The target is succinyl-CoA–3-ketoacid-CoA transferase.

Target sequence: MDVIVMGALQVNGRGDYAGWSNPARGLDLVGNIGGSMDLCAGAKKLFITMEHTTNDGQPKIVNELSYPATTKGKVNMIFTDLAVLEVTPQGLLLREVYPGLTPEDIQSVTEPKLIVSPDLTEIEL

Starting nanobody, numbered sequentially along the chain: QVQLQESGGGLVQPGGSLRLSCAASGSIPSIAFVGWYRQAPGKQREPVAISLSVRYTLYAEPVKGRFTISRDNAQNKVYLQMNSLKPEDTAVYYCWLFSAREDSLSWGQGTQVTVSS

This is the structural model for those sequences.
Amino acid sequence: MDVIVMGALQVNGRGDYAGWSNPARGLDLVGNIGGSMDLCAGAKKLFITMEHTTNDGQPKIVNELSYPATTKGKVNMIFTDLAVLEVTPQGLLLREVYPGLTPEDIQSVTEPKLIVSPDLTEIEL
Amino acid sequence: QVQLQESGGGLVQPGGSLRLSCAASGSIPSIAFVGWYRQAPGKQREPVAISLSVRYTLYAEPVKGRFTISRDNAQNKVYLQMNSLKPEDTAVYYCWLFSAREDSLSWGQGTQVTVSS
């Protein structure tokens, strides 16, 4: 299974992300078989790590990207300092929250409407 | 920038076990991805294991079921438990840390693992 891990400037509820103009900043865990992405395009998983908000508190998980999309529809999961979210066909599934926070706290700093997992848990620190 | 230092490598017989440790010079952010790569002589680096968080881990197929990555963020440590070792596991093992906050990828110096009769 091929995976890519990288940071992002923004992500939306459909799994589009805006990041660096240079994708080399991501970590490609297929090693030097980077051509396997071209051979098995549907096999790649993209995991994003980023801070949940900008320095001035604005959401980075947004309804519409403010920057051109680097990749559309490929983000699998998003790991932030406040939450773990899964991109699903039905929307963003909130799987984990920072200890002590509520889904409403996470929603207040996230533009797309979140789906709360029935198995919601706290981020294990 | 976080500095990383591996330890725990050595010579072991086939079927044996080793536990690698990776010490970080500062706090490992909760949103950092951490993991292990290895490089055998004359080959390119290949991924071994990734910890996306304490709870979420991924493994390369050749090591699945034999190796376990774990992280202890409070102690600034990452571990790789390697069981049922085979000669093809012989390599230098590097830990790495990717931090979106610093937009940086850090690597350790590497620790040699040799599996030989």

Every structure and every effect on binding described here comes from computation, not from experiment.

## Candidate 1: positions 33 and 54

Consider Phe33Trp in CDR1 with Val54Ala in CDR2, which are predicted to bind far worse than the reference, the best design so far and for now the starting nanobody. Phe33 lies against the target's Val5, Phe47, Ile48, Thr49 and Phe79. Tryptophan gives up Val5, Phe47 and Ile48 and reaches Met50, while Ala54 still touches the target's Glu124. The binder shifts, and its Ile31 loses a backbone hydrogen bond to Thr49. The larger ring may fit poorly, though the two mutations cannot be separated. Neither is kept.

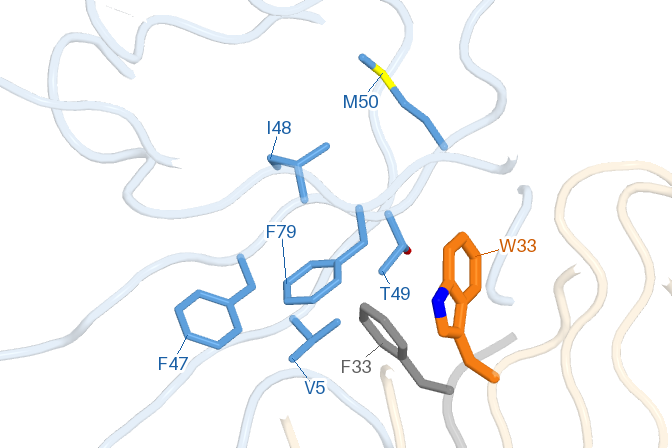
Phe33Trp near the target's Val5, Phe47, Thr49 and Phe79, with the old side chain gray, the new one orange and target residues blue. Here and below, any dashes link polar atoms that lie close in one sampled model; only those that persist from model to model count as bonds in the text.

## Candidate 2: positions 31 and 103

As a variant of the reference, Ile31Phe in CDR1 with Asp103Tyr in CDR3 is a weaker predicted binder. Phe31 reaches the target's Phe79 but loses contact with Glu51 and the backbone bond to Thr49. Tyr103 trades a salt bridge with the target's Arg25 for a hydrogen bond to its backbone and contact with Trp20. The lost polar interactions may outweigh the added aromatic surface, and the reference stands.

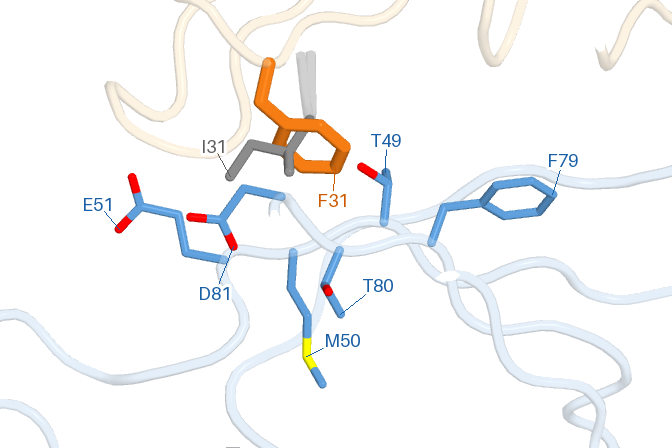
Ile31Phe beside the target's Thr49, Met50, Glu51 and Phe79.

## Candidate 3: positions 103 and 105

With Asp103Arg and Leu105Ile, both in CDR3, the modelled interaction loses much of its strength. Reversing the charge removes the salt bridge to the target's Arg25 and leaves Arg103 against Trp20. Ile105 only grazes the target's Leu27, which leucine contacted well. The binder also moves, bringing its Arg55 close to the target's Arg95. Repulsion between these like charges may add to the cost. Both mutations are dropped.

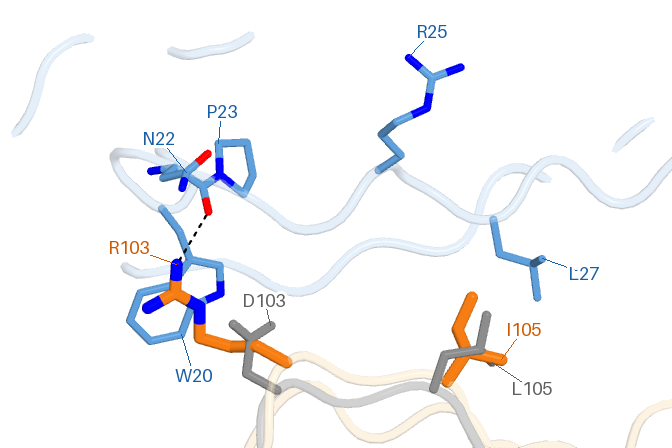
Asp103Arg and Leu105Ile near the target's Trp20, Arg25 and Leu27.

## Candidate 4: positions 98 and 105

The CDR3 pair Phe98Gln and Leu105Val leaves predicted affinity about level. Gln98 keeps the target's Met6 but loses Gly7 and Thr49, and Val105 leaves Leu27, only brushing Arg25. As the binder resettles, its Trp96 meets the target's Val5, Ala100 meets Met50, and Arg101 lies against Glu51. These gains may offset the losses, but with no net benefit the reference stays.

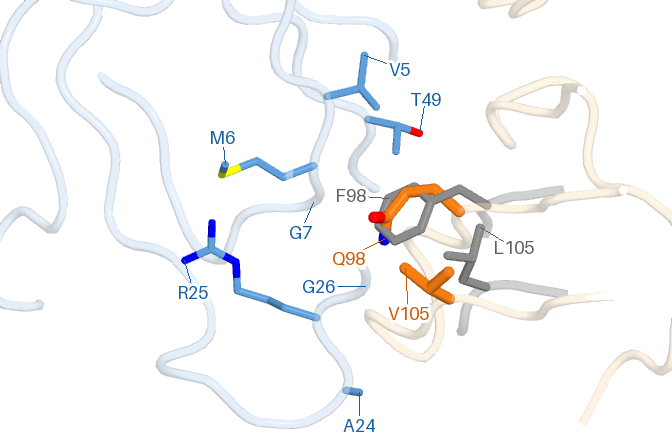
Phe98Gln and Leu105Val near the target's Met6, Gly7, Arg25 and Thr49.

## Candidate 5: positions 56 and 98

For Tyr56Met in CDR2 with Phe98Glu in CDR3, predicted affinity is severely compromised. In the reference, Tyr56 covers the target's Met77, Phe79 and Val84, and Phe98 covers Met6, Gly7 and Thr49. The variant has no reliable placement on the target, so its contacts cannot be read. Removing two rings from largely nonpolar surfaces, and replacing one with a charge, is a plausible cause. The pair is discarded.

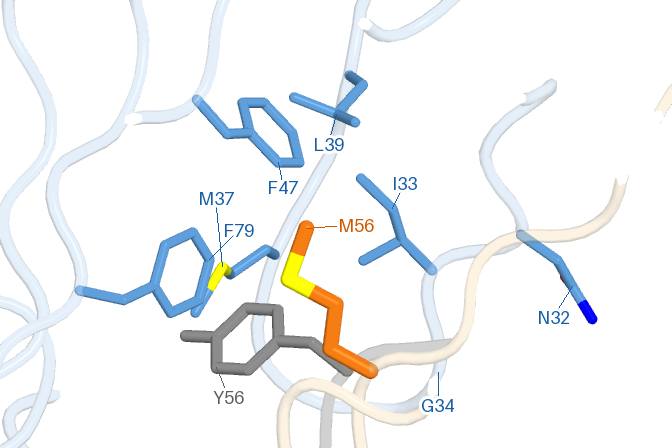
Tyr56Met with the target's Asn32, Ile33, Phe47 and Phe79.

## Candidate 6: positions 52 and 100

The variant carrying Leu52Ile in CDR2 and Ala100Val in CDR3 is predicted to engage the target less strongly than the reference. Ile52 adds the target's Val5 to Phe47 and Phe79, and Val100 adds Met50 to Thr49. However, the binder's Ile31 loses its backbone bond to Thr49, and Phe33 loses the target's Phe47 and Ile48. Side chains that branch near the backbone may gain contacts at their neighbors' expense. Neither is carried forward.

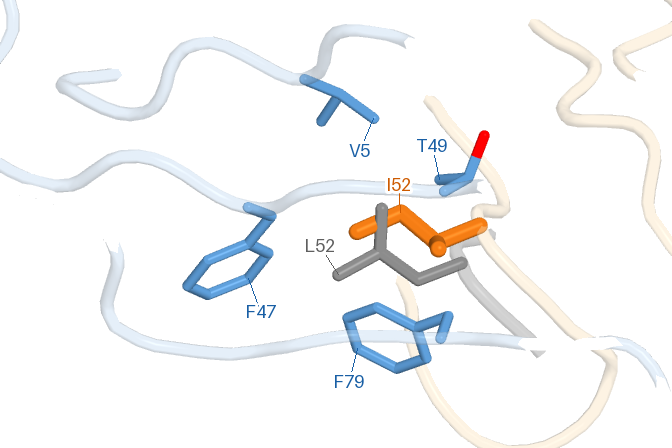
Leu52Ile among the target's Val5, Phe47, Thr49 and Phe79.

## Candidate 7: positions 33 and 52

Consider Phe33Met with Leu52Thr, which worsen predicted binding sharply. Met33 retains the target's Val5, Thr49 and Phe79 but loses Phe47 and Ile48. Thr52 still meets Phe47 and Phe79, though with a shorter side chain bearing a hydroxyl. The binder's framework Tyr37 also loses the target's Leu29. Changing both residues may leave this hydrophobic patch poorly covered. The reference is unchanged.

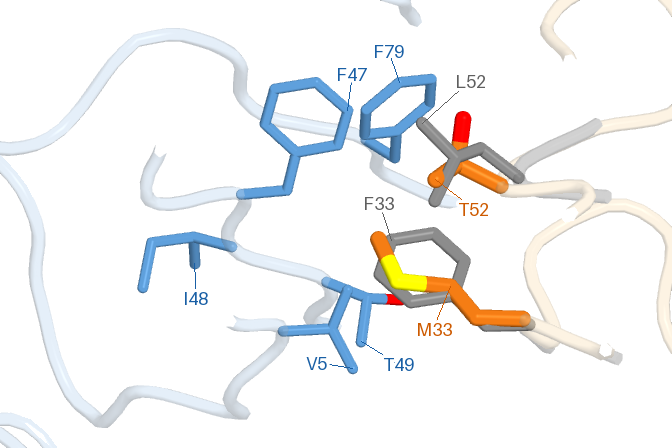
Phe33Met and Leu52Thr facing the target's Val5, Phe47, Ile48, Thr49 and Phe79.

## Candidate 8: positions 56 and 98

As a variant of the reference, Tyr56Gly with Phe98Gln is a far weaker predicted binder. No dependable bound arrangement emerges. Because Gln98 was tolerated in candidate 4, suspicion falls on Gly56, which offers no side chain to the target's Met77, Phe79 and Val84 and may loosen CDR2. The accompanying mutation differs between the two candidates, so this remains an inference. The pair is dropped.

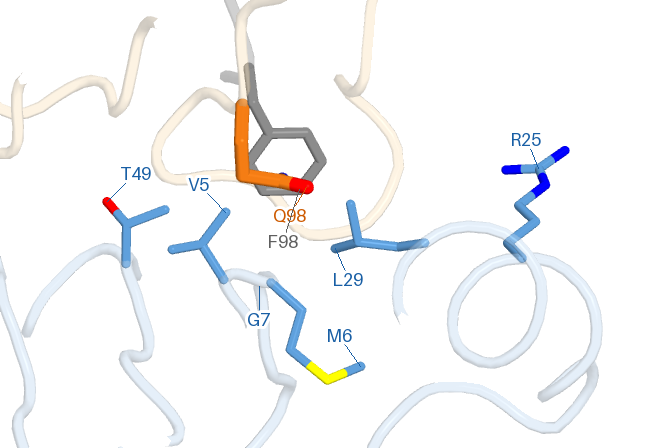
Phe98Gln near the target's Val5, Met6, Gly7 and Thr49.

## Candidate 9: positions 31 and 33

With Ile31Asn and Phe33Ala, both in CDR1, the modelled interaction gains strength over the reference. Asn31 keeps the backbone bond to the target's Thr49 and adds hydrogen bonds to the Met50 backbone and to Glu51. A small amide seems well suited to these polar groups.

Ala33 gives up nearly all of phenylalanine's contacts, but the binder's Ile50 and Leu52 now reach the target's Val5. Removing the ring may let CDR2 settle closer, although neither mutation can be credited alone. Both are carried forward in the new reference.

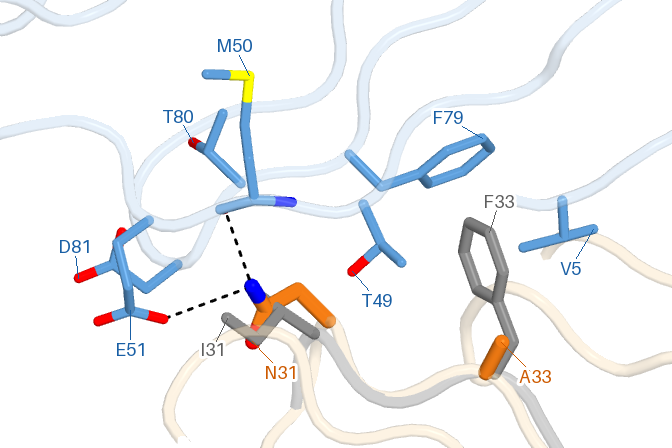
Ile31Asn and Phe33Ala beside the target's Val5, Thr49, Met50, Glu51 and Phe79.

## Candidate 10: positions 100 and 105

Ala100Val with Leu105Val gives a loss of predicted affinity. Val100 touches the target's Thr49 and Met50, as alanine now does, so the extra bulk finds no new partner. Leu105 only skims the target's Asp28 and Leu29, and valine makes no lasting contact. The binder's Ile50 also loses Val5. These small changes only partly explain the result, and neither mutation is kept.

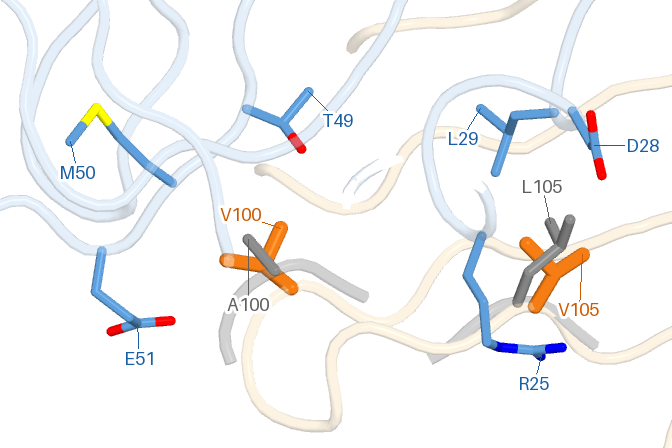
Ala100Val and Leu105Val near the target's Asp28, Leu29, Thr49 and Met50.

## Candidate 11: positions 50 and 54

For the CDR2 pair Ile50Trp and Val54Tyr, predicted affinity is greatly reduced. Trp50 contacts the target's Val3 in place of Met1 and Val5, while Tyr54 keeps Glu124 and adds Leu125. Tryptophan may be too large to sit where isoleucine does, though tyrosine could share the blame. The reference holds.

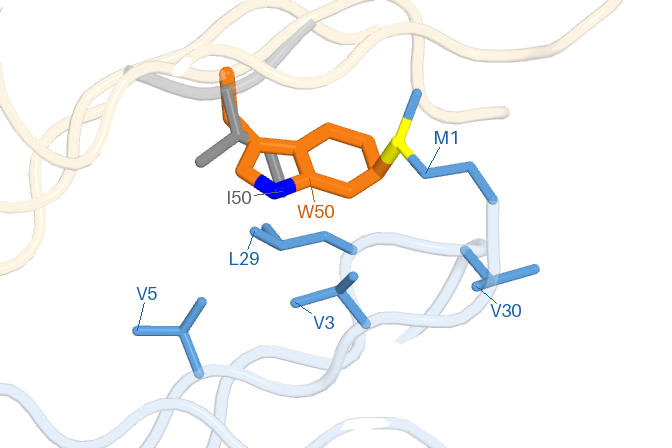
Ile50Trp near the target's Met1, Val3 and Val5.

## Candidate 12: positions 31 and 58

The variant with Asn31Ala in CDR1 and Leu58Ile in CDR2 is expected to engage the target less strongly than the reference. Ala31 retains the backbone bond to the target's Thr49 but loses the hydrogen bonds to Met50 and Glu51, along with contact to Phe79 and Asp81. Ile58 keeps the target's Val3 and Phe47 and adds Leu29. The missing amide is the likelier cause, and both mutations are set aside.

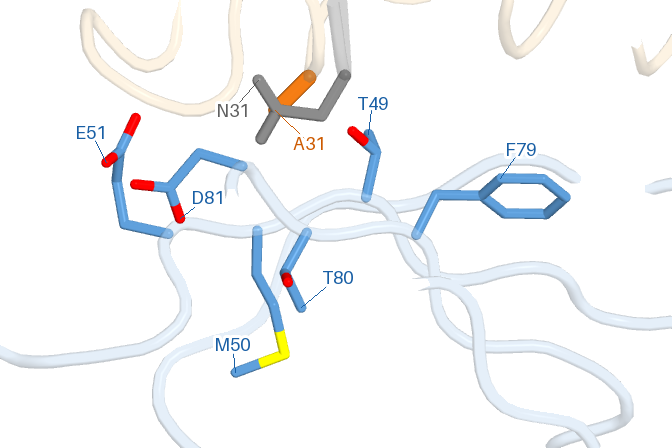
Asn31Ala beside the target's Thr49, Met50, Glu51 and Asp81.

## Candidate 13: positions 30 and 52

Consider Ser30Arg in CDR1 with Leu52Phe in CDR2, which weaken predicted binding. Serine makes little contact, whereas Arg30 hydrogen-bonds to the backbone of the target's Asp81 and touches the target's Tyr98. Phe52 meets the same Val5, Phe47 and Phe79 as leucine. Around it, the binder's Ile50, Ser53 and Leu58 lose Val5, Phe79 and Phe47 respectively, suggesting that the ring crowds them out. The reference stays.

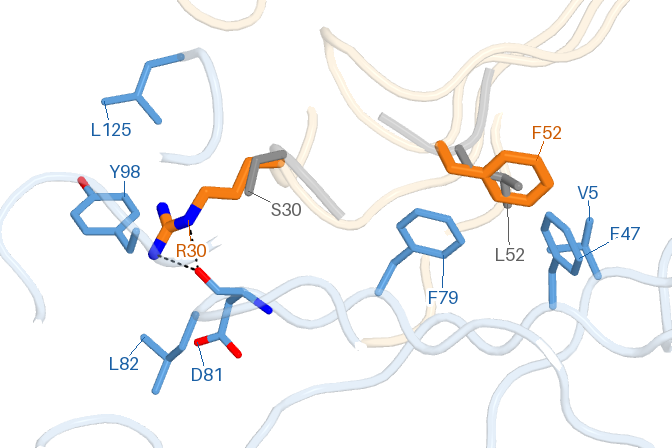
Leu52Phe and Ser30Arg with the target's Val5, Phe47, Phe79, Asp81 and Tyr98.

## Candidate 14: positions 53 and 54

As a variant of the reference, Ser53Lys with Val54Ser in CDR2 is a much weaker predicted binder. Lys53 keeps the target's Phe79, adds Val84 and Ile123, and hydrogen-bonds to the Thr80 backbone. Ser54 still touches Glu124. These contacts do not explain the loss, though placing a charge among nonpolar residues without a salt bridge could be costly. Neither mutation is kept.

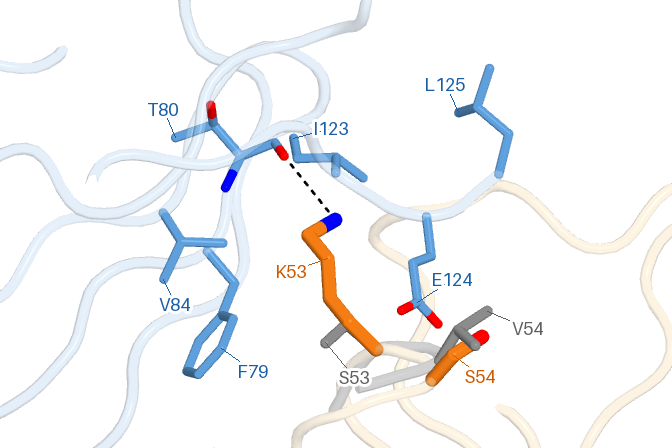
Ser53Lys and Val54Ser near the target's Phe79, Thr80, Val84, Ile123 and Glu124.

## Candidate 15: positions 52 and 101

With Leu52Phe in CDR2 and Arg101Tyr in CDR3, the modelled interaction loses strength. Phe52 again finds no new partner, and the binder's Ile50 again loses the target's Val5. Tyr101 touches the target's Glu51 but cannot replace arginine's salt bridge, and Asn31 loses its hydrogen bond to that same glutamate. Either mutation could account for the decline, and both are dropped.

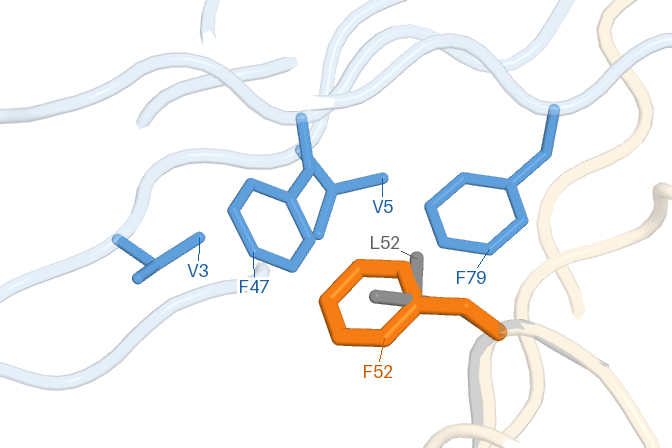
Leu52Phe among the target's Val3, Val5, Phe47 and Phe79.

## Candidate 16: positions 58 and 103

Leu58Glu in CDR2 with Asp103Phe in CDR3 gives a gain in predicted affinity. In this reference Asp103 scarcely reaches the target's Arg25, so there is no salt bridge to sacrifice. Phe103 rests against the target's Gly7 and Trp20, a natural setting for a flat, nonpolar ring. Glu58 keeps leucine's contacts with Val3 and Phe47.

The binder repositions, letting framework Tyr37 hydrogen-bond to the target's Asn32 and framework Pro47 meet Asn32 and Ile33, while Asn31 loses its bond to Glu51. The gain may come from the ring, the new framework contacts or both. The pair is carried forward in the new reference.

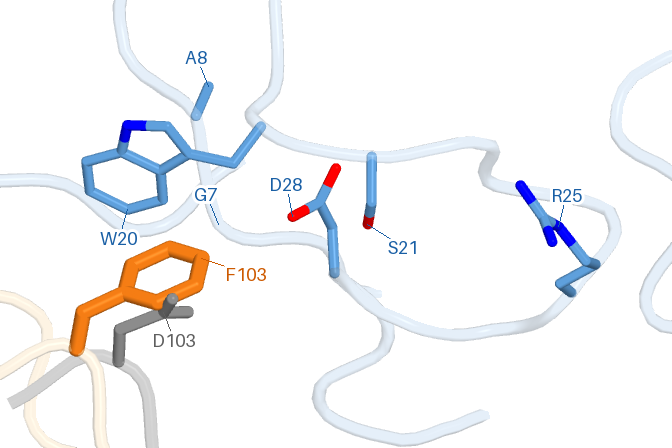
Asp103Phe near the target's Gly7, Trp20 and Arg25.

## Candidate 17: positions 52 and 56

For Leu52Met with Tyr56Asn in CDR2, predicted affinity is essentially unaltered. Flexible Met52 preserves contact with the target's Val5, Phe47 and Phe79. Asn56 loses Met77 and Val84 but keeps Phe79 and the hydrogen bond to the target's Glu96 that tyrosine makes in this reference. That bond may be why a ring is dispensable here. The binder shifts and loses contacts with the target's Asn32, and the reference is retained.

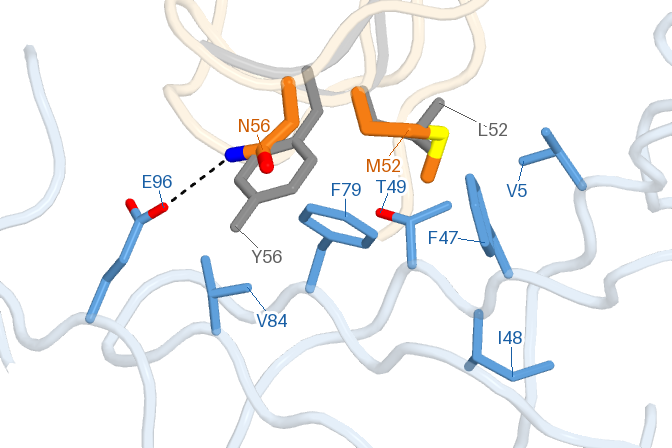
Leu52Met and Tyr56Asn facing the target's Val5, Phe47, Phe79, Val84 and Glu96.

## Candidate 18: positions 31 and 103

The variant with Asn31Lys and Phe103Leu is predicted to engage the target far less strongly than the reference. Lys31 gains a salt bridge to the target's Glu51 but loses the hydrogen bond to the Met50 backbone. Leu103 keeps Trp20 and loses Gly7. The binder moves, and its Tyr37, Pro47 and Ile50 all part from the target's Asn32. The new salt bridge apparently cannot make up for these losses, so neither mutation is kept.

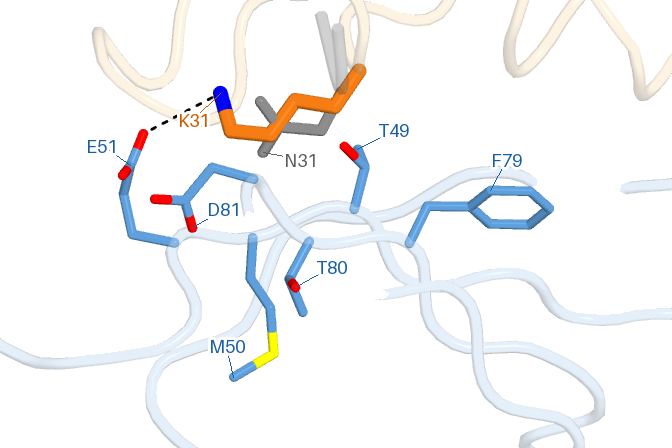
Asn31Lys beside the target's Thr49, Met50, Glu51 and Asp81.

## The resulting design

The best design is candidate 16, which carries Ile31Asn, Phe33Ala, Leu58Glu and Asp103Phe. It is predicted to bind far better than the starting nanobody, and its interface is modelled with confidence.

Final sequence: QVQLQESGGGLVQPGGSLRLSCAASGSIPSNAAVGWYRQAPGKQREPVAISLSVRYTEYAEPVKGRFTISRDNAQNKVYLQMNSLKPEDTAVYYCWLFSAREFSLSWGQGTQVTVSS

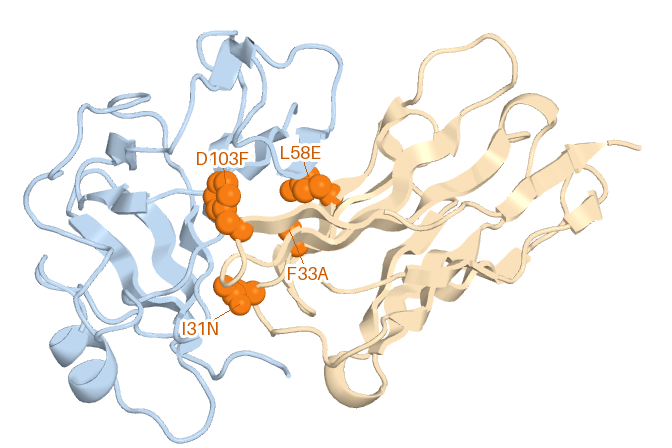
The final complex, with the target pale blue, the binder pale orange and side chains that differ from the start shown as orange spheres.

## What the predictions favor

Because all mutations came in pairs, preferences at single positions are inferences. The predictions favor covering the target's hydrophobic strands around Val5, Phe47 and Phe79 with medium-sized side chains: isoleucine at binder position 50 and leucine, or perhaps methionine, at 52. Alanine at 33 appears to leave them room. Position 56 suits tyrosine or asparagine, each able to touch Phe79 and hydrogen-bond to the target's Glu96.

The polar surroundings favor asparagine at binder position 31, bonding to the target's Thr49 and the Met50 backbone. The best design also retains Arg55 against the target's Glu96 and Glu124, and Arg101 against Glu51 and Asp81. Phenylalanine at 103, paired with Glu58, covers the target's Gly7 and Trp20, while the binder's Tyr37, Pro47 and Ile50 meet Asn32.

The predictions discourage tryptophan at 33 or 50, phenylalanine, isoleucine or threonine at 52, glycine or methionine at 56, valine at 100, lysine at 31 or 53, and arginine at 103. Above all, they discourage gaining a contact at one position at the cost of its neighbors' packing and hydrogen bonds.